Side-chain changes in a minibinder against a DNA polymerase beta domain

The target was a bacterial DNA polymerase beta domain protein region.

Target sequence: MAVEQATIFKTPGADDPALAEIVRRLVEAYQPERIYLFGSVARGDAGAHSDYDLLVVVPDDAPLERRRSKLAYEALRGTGTAADVLVCTRSYFEDRRLLKASLPGTVQREGRLLHGA

Starting binder sequence: SELEELDRRVRRVIERMKRKHPGSFLPSEVREADEVEPAELVRKVRSGEMTPEELFTENPLMPLVGDLVLDFLERNQ

Nothing here was measured; every structure and every effect on binding was predicted.

Mutant 1. The binder received F25E, L64Y and L70K. Its F25 had only grazed the target, while its L64 rested on target L86 and its L70 on target R68. The changes made it bind about the same in the prediction, so the starting design remained the current lead. The pose shifted, with the tyrosine hydrogen-bonding to the backbone of target V85, the glutamate meeting target A101 and the lysine approaching the like charge of target R68. Gains and penalties may have cancelled.

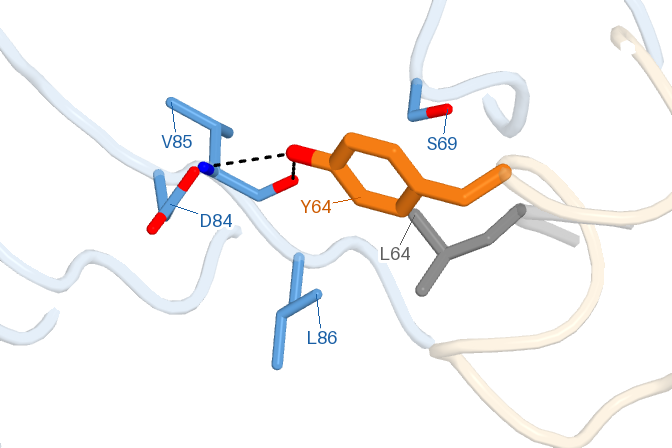
Binder L64Y beside target S69, D84, V85 and L86, with the old side chain gray, the new one orange and target residues blue. In every panel, a dashed line is a polar contact in that particular model; the text goes by what most predictions agree on, which may be fewer bonds.

Mutant 2. G23Y and P52W replaced marginal binder loop contacts, while D67Y replaced an aspartate that lay against target R68, S69 and K70 and formed a salt bridge with that arginine. With these installed, the design was predicted to be an inferior binder and was dropped. Binder Y67 lay on target K70 and Y73, the tryptophan reached target R68, and binder Y23 made a backbone hydrogen bond with target S102. The added bulk may have disturbed other packing, since binder M17 left target L86.

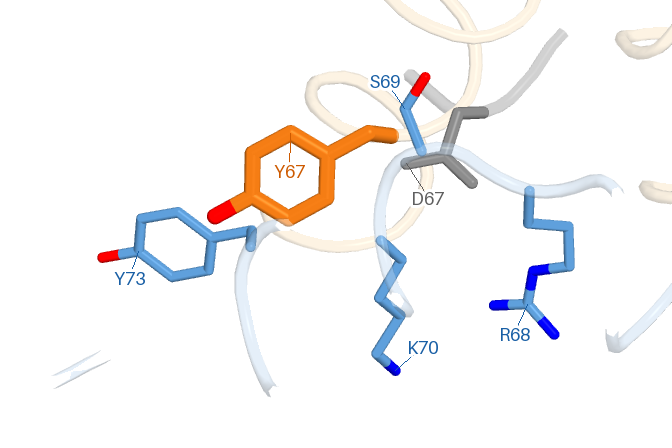
Binder D67Y with target R68, S69, K70 and Y73.

Mutant 3. D67S alone shortened the same binder aspartate, the partner of target R68. It produced tighter predicted binding, and this mutant became the current lead. Serine scarcely reached the target, but binder F25 now packed against target L86 and binder F56 against target R67. Better seating elsewhere may have outweighed the lost salt bridge.

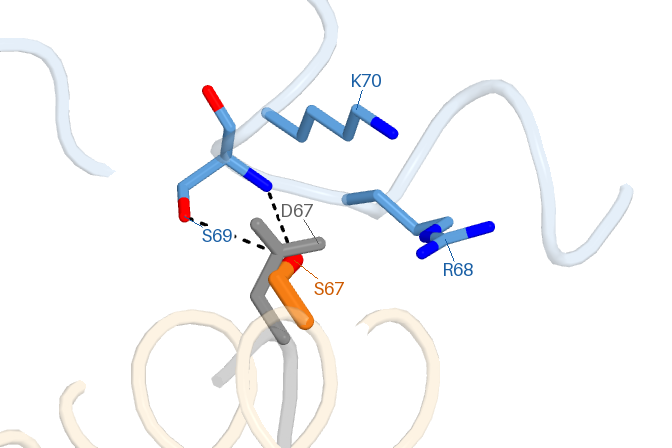
Binder D67S with target R68, S69 and K70.

Mutant 4. F25Q removed the binder ring that lay on target L86, and S67R lengthened the lightly engaged serine. The pair weakened predicted binding and was discarded. In a shifted pose, the glutamine found no stable partner, the arginine only brushed target K70 and Y73, and binder H21 lost its hydrogen bond to target D53. Lost hydrophobic packing or positive charge beside a basic patch could explain the decline.

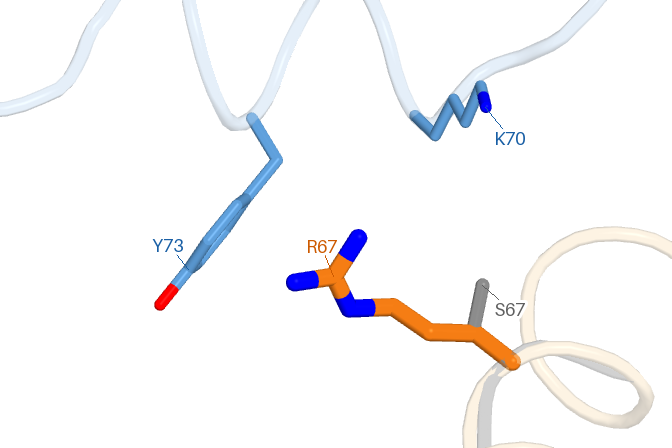
Binder S67R with target K70 and Y73, the old binder superimposed on the new pose.

Mutant 5. R16Y replaced a binder arginine paired with target D51 and D84. L26Y replaced a loop leucine that touched target S102 and made a backbone hydrogen bond with target A101. Carrying both, the design was expected to be a far weaker binder than the current lead, which was kept. Binder Y26 preserved the leucine's contacts, whereas Y16 hydrogen-bonded to target D84 without supplying a charge. The lost salt bridges were the likelier cause, although R16Y was not tested alone.

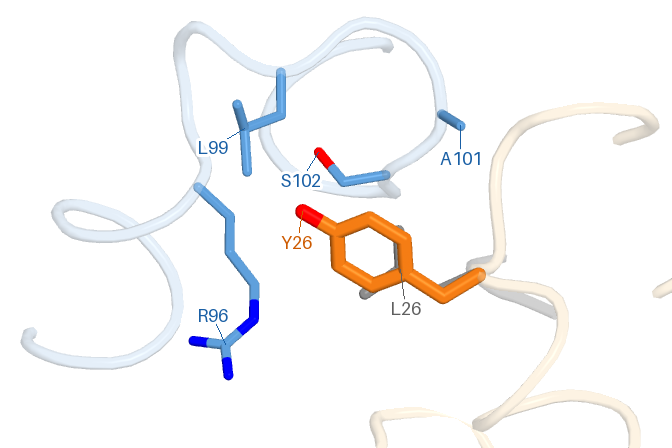
Binder L26Y with target R96, L99, A101 and S102.

Mutant 6. L26D put an acid in place of the binder leucine beside target A101 and S102. The change left computed binding essentially as it was and was not adopted. Packing against target S102 disappeared, but the hydrogen bond to target A101 survived, suggesting that this position contributed mainly through its backbone.

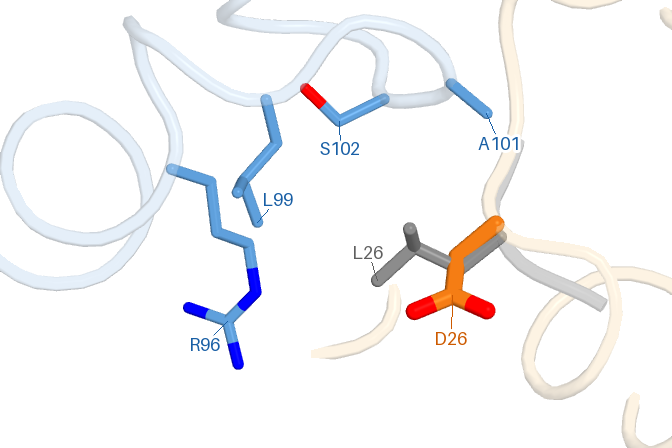
Binder L26D with target R96, L99, A101 and S102.

Mutant 7. S24A, P52M and L64F were made together. Binder S24 had hydrogen-bonded to target T106 and the backbone of target L103, binder P52 had skimmed target L64, and the binder's own L64 had covered target L86. With these installed, the design was modelled as an inferior binder and set aside. Alanine kept only the backbone bond, methionine made no lasting contact, and phenylalanine added packing against target S69. The missing serine hydroxyl was one plausible cost.

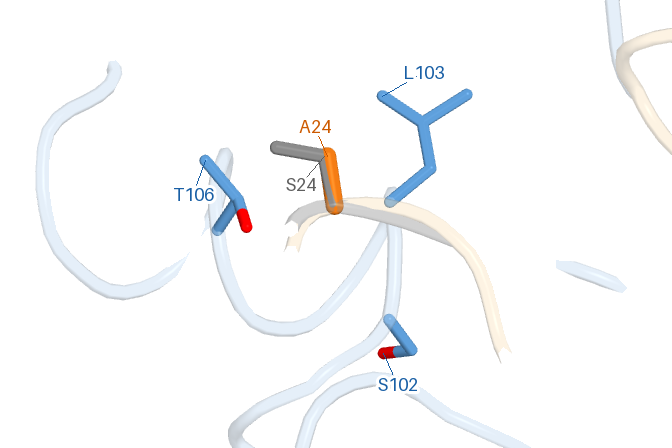
Binder S24A with target S102, L103 and T106.

Mutant 8. D7Y altered a binder position away from the interface, P60I replaced a proline lying on target Y92 and L103, and S67D restored the aspartate near target R68. The result was tighter predicted binding, and all three changes entered the current lead. Isoleucine kept the proline's partners and added target C88, the aspartate regained its salt bridge, and the tyrosine had no steady partner. Fuller hydrophobic packing at binder position 60 was a reasonable explanation, but no single change could be credited.

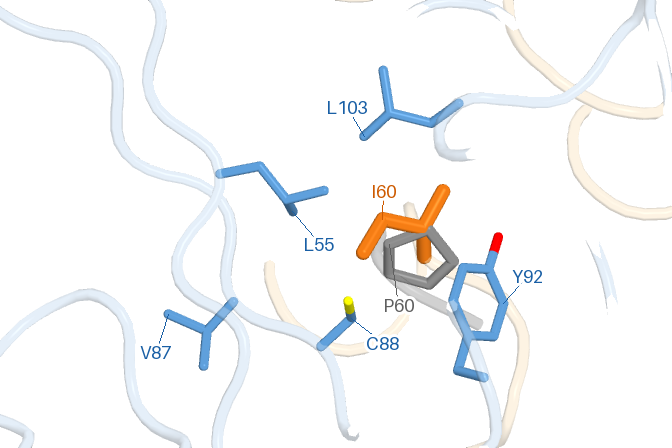
Binder P60I with target L55, V87, C88, Y92 and L103.

Mutant 9. M17L changed a binder methionine resting on target D84 and L86, and S24Q changed the serine bonded to target L103 and T106. Together they weakened modelled binding, and neither was kept. Leucine reached only target L86, while glutamine held the backbone bond but touched target T106 without hydrogen-bonding to it. As with S24A, losing that bond may have mattered.

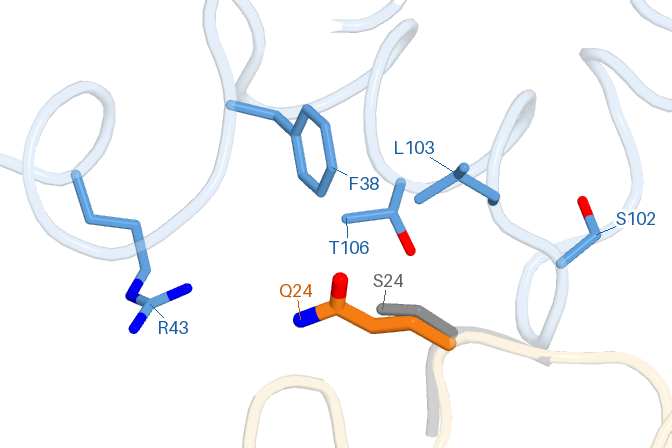
Binder S24Q with target F38, R43, S102, L103 and T106.

Mutant 10. G23S, E58A and L64E replaced, respectively, a peripheral binder glycine, the salt-bridge partner of target R96 and the leucine on target L86. Carrying them, the design was predicted to be much weaker than the current lead and was rejected. All three new residues made only glancing contact. Removing a charge pair and placing a carboxylate near a hydrophobic side chain were both likely penalties.

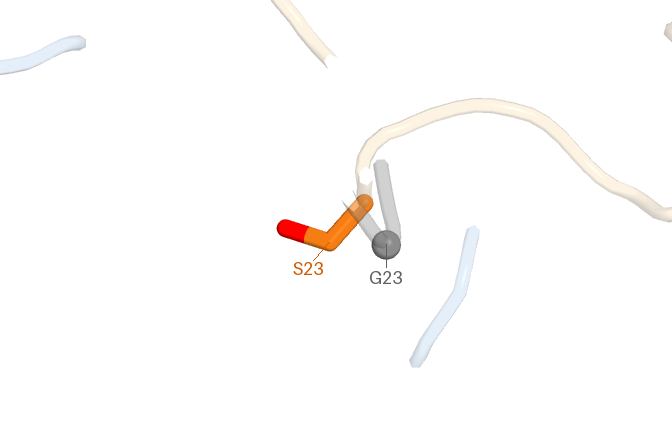
Binder G23S, with no target residue near enough to be drawn.

Mutant 11. E29Q neutralized a binder glutamate hydrogen-bonded to target Y92, and I60V trimmed the isoleucine against target C88, Y92 and L103. These changes made the design bind far worse in the prediction and were not retained. Glutamine kept the hydrogen bond, and valine lost only target C88. Reduced packing or the missing charge may have contributed, but the contacts did not explain so large a fall.

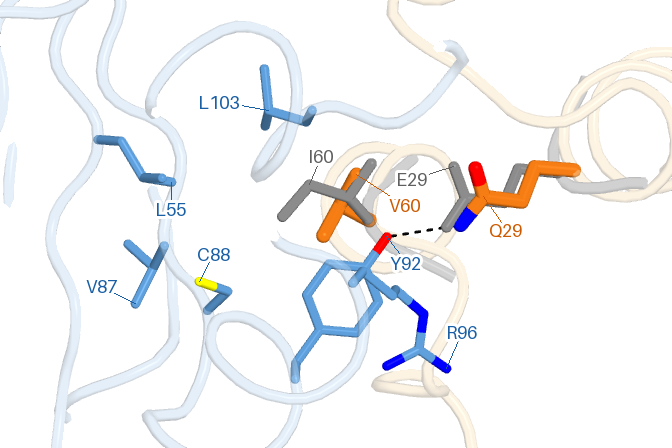
Binder I60V and E29Q with target L55, V87, C88, Y92, R96 and L103.

Mutant 12. E29M removed the binder's hydrogen-bond partner for target Y92, while L70Y enlarged the leucine on target R68. With both installed, the design was computed to be a greatly inferior binder, and the current lead stood. Methionine hardly met the target, and although tyrosine added contact with target L64, the pose shifted and binder E58 lost its salt bridge to target R96. The glutamate at binder position 29 may have helped hold the orientation.

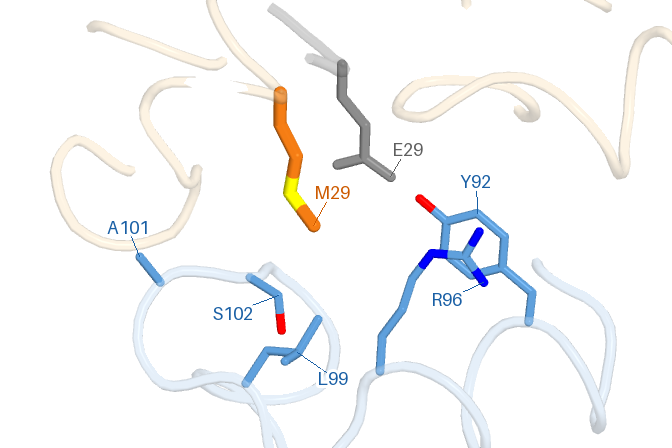
Binder E29M with target Y92, R96, L99, A101 and S102.

Mutant 13. T57E changed a binder loop residue that grazed target R67, and P63N replaced a helical proline with no stable target contact. The pair produced tighter predicted binding and was carried into the current lead. The glutamate only brushed target R67 and the asparagine target V87. Elsewhere, binder D71 gained a salt bridge to target K70, and binder I60 left target C88. Direct contacts explained little; added negative charge near basic residues, or a helix relieved of proline, might have helped.

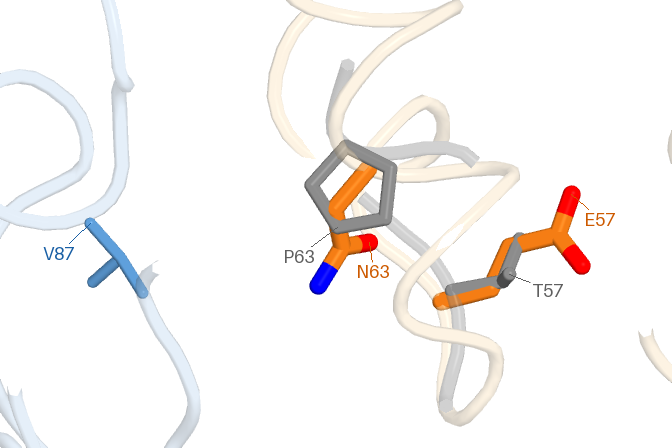
Binder P63N and T57E with target V87.

Mutant 14. F25V, I60W and L64Y replaced a lightly engaged binder phenylalanine, the isoleucine on target Y92 and L103, and the leucine on target L86. They sharply weakened predicted binding and were discarded. Valine made a backbone hydrogen bond with target A101, and tryptophan spread onto target L86, which the tyrosine now scarcely touched. Binder R16 and H21 lost bonds to target D51 and D53, respectively. Two large rings may have crowded this surface.

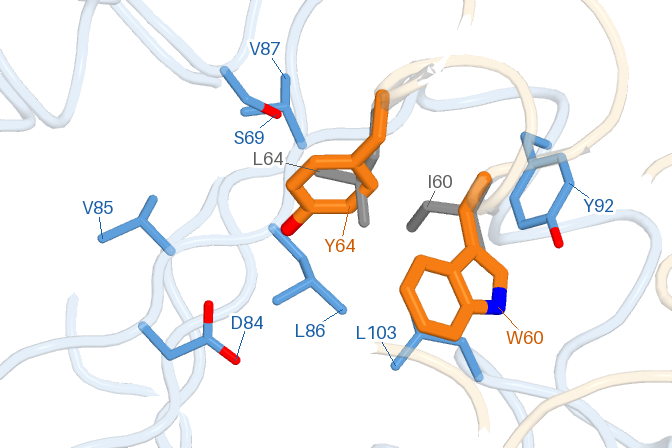
Binder I60W and L64Y with target S69, D84, V85, L86, V87, Y92 and L103.

Mutant 15. F56W enlarged the binder ring lying on target L64, R67 and R68, and I60F replaced the isoleucine on target Y92 and L103. Carrying both, the design was expected to bind far more weakly than the current lead, which stayed. Tryptophan lost target R67. Phenylalanine gained target L86 and C88, but binder L64 no longer packed against target L86. As with I60W, an aromatic ring seemed to compete with its neighbor for space.

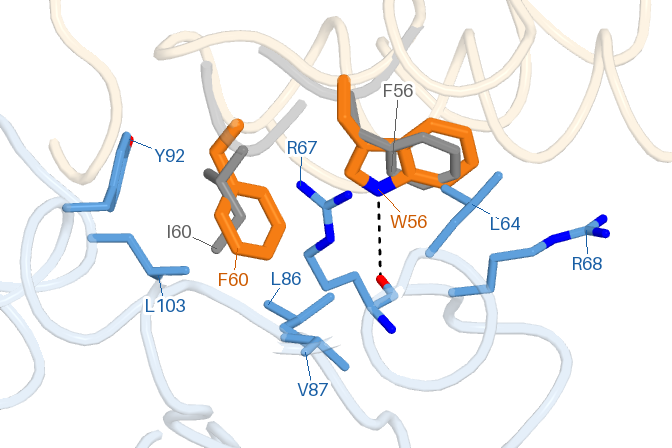
Binder I60F and F56W with target L64, R67, R68, L86, V87, Y92 and L103.

Mutant 16. E57Q removed the charge from the binder glutamate that skimmed target R67. It made no appreciable difference to modelled binding, so E57 was retained. Glutamine had no steady partner. This charge therefore appeared dispensable, which pointed indirectly to P63N as the more useful change in mutant 13.

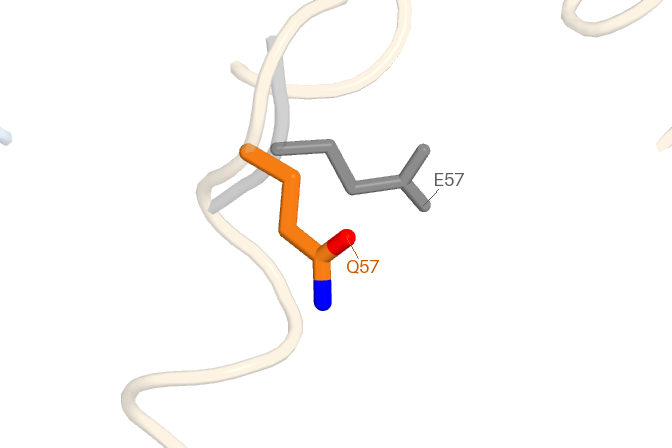
Binder E57Q, with no target residue near enough to be drawn.

Mutant 17. E29M and L64F replaced the binder residues that hydrogen-bonded to target Y92 and rested on target L86. With these installed, the design was predicted to be a far inferior binder and was dropped. Phenylalanine maintained the packing, but methionine could not supply the hydrogen bond. Every mutant lacking binder E29 had fared much worse, suggesting a need for its carboxylate, although each had carried a second change.

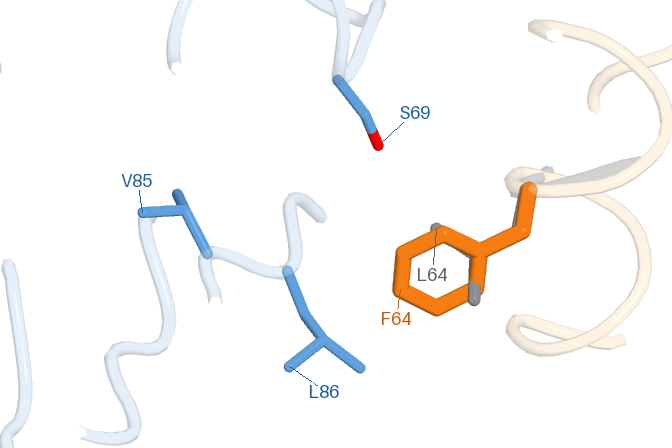
Binder L64F with target S69, V85 and L86.

Mutant 18. E58V replaced the binder glutamate that held target R96 through a salt bridge and a backbone hydrogen bond. It produced much weaker predicted binding and was rejected. Valine made no lasting target contact, and even the distant salt bridge between binder R16 and target D51 was lost. Because the change stood alone, it gave good grounds to infer that the glutamate anchored this loop.

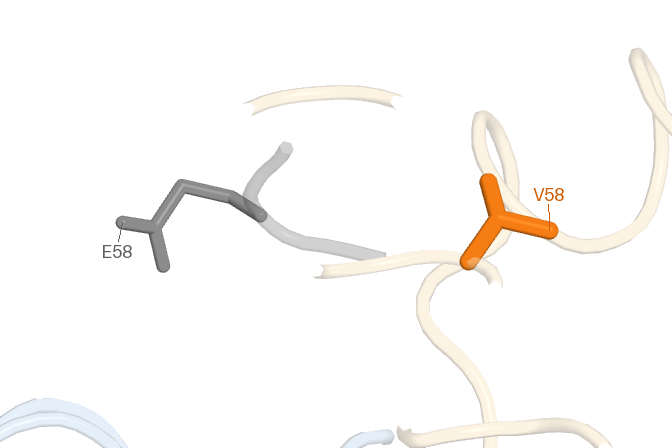
Binder E58V, the old binder superimposed on the new pose, with no target residue near enough to be drawn.

The best design was mutant 13, which was predicted to bind far better than the start and had a confidently modelled interface. It carried D7Y, T57E, P60I and P63N, with binder position 67 returned to aspartate.

Final binder sequence: SELEELYRRVRRVIERMKRKHPGSFLPSEVREADEVEPAELVRKVRSGEMTPEELFEENILMNLVGDLVLDFLERNQ

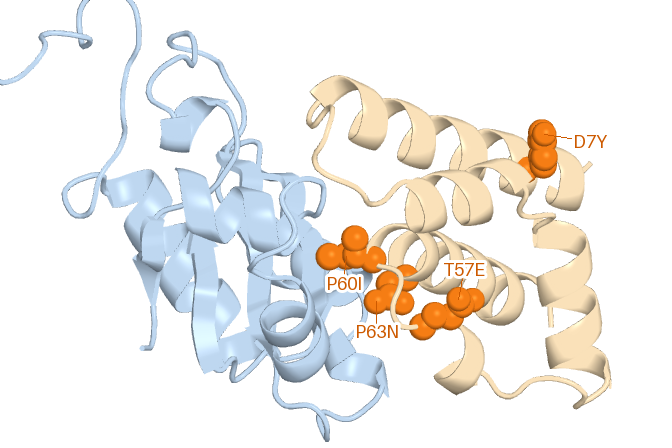
The final complex, with the target pale blue, the binder pale orange and side chains differing from the start as orange spheres.

The predictions favored a hydrophobic center of moderately sized aliphatic side chains, with binder I60 against target Y92 and L103, and binder M17 and L64 against target L86. Alongside it, binder F56 lay on target L64, R67 and R68. Complementary charges surrounded this center. Binder R16 and K20, supported by H21, faced the acidic patch of target D51, D53 and D84, while binder E58 paired with target R96. Binder D67, D71 and E74 faced the basic patch of target R68 and K70, although serine also served well at binder position 67. The favored hydrogen bonds ran from binder E29 to target Y92, from binder S24 to target T106, and from the backbone of binder residues 24 and 26 to target L103 and A101.

The clearest change to avoid was the loss of binder E58. On the less direct evidence of combined changes, the predictions also disfavored replacing binder R16, S24 or E29, putting valine or an aromatic ring at position 60, placing an acid at 64, or installing tyrosine or arginine at 67.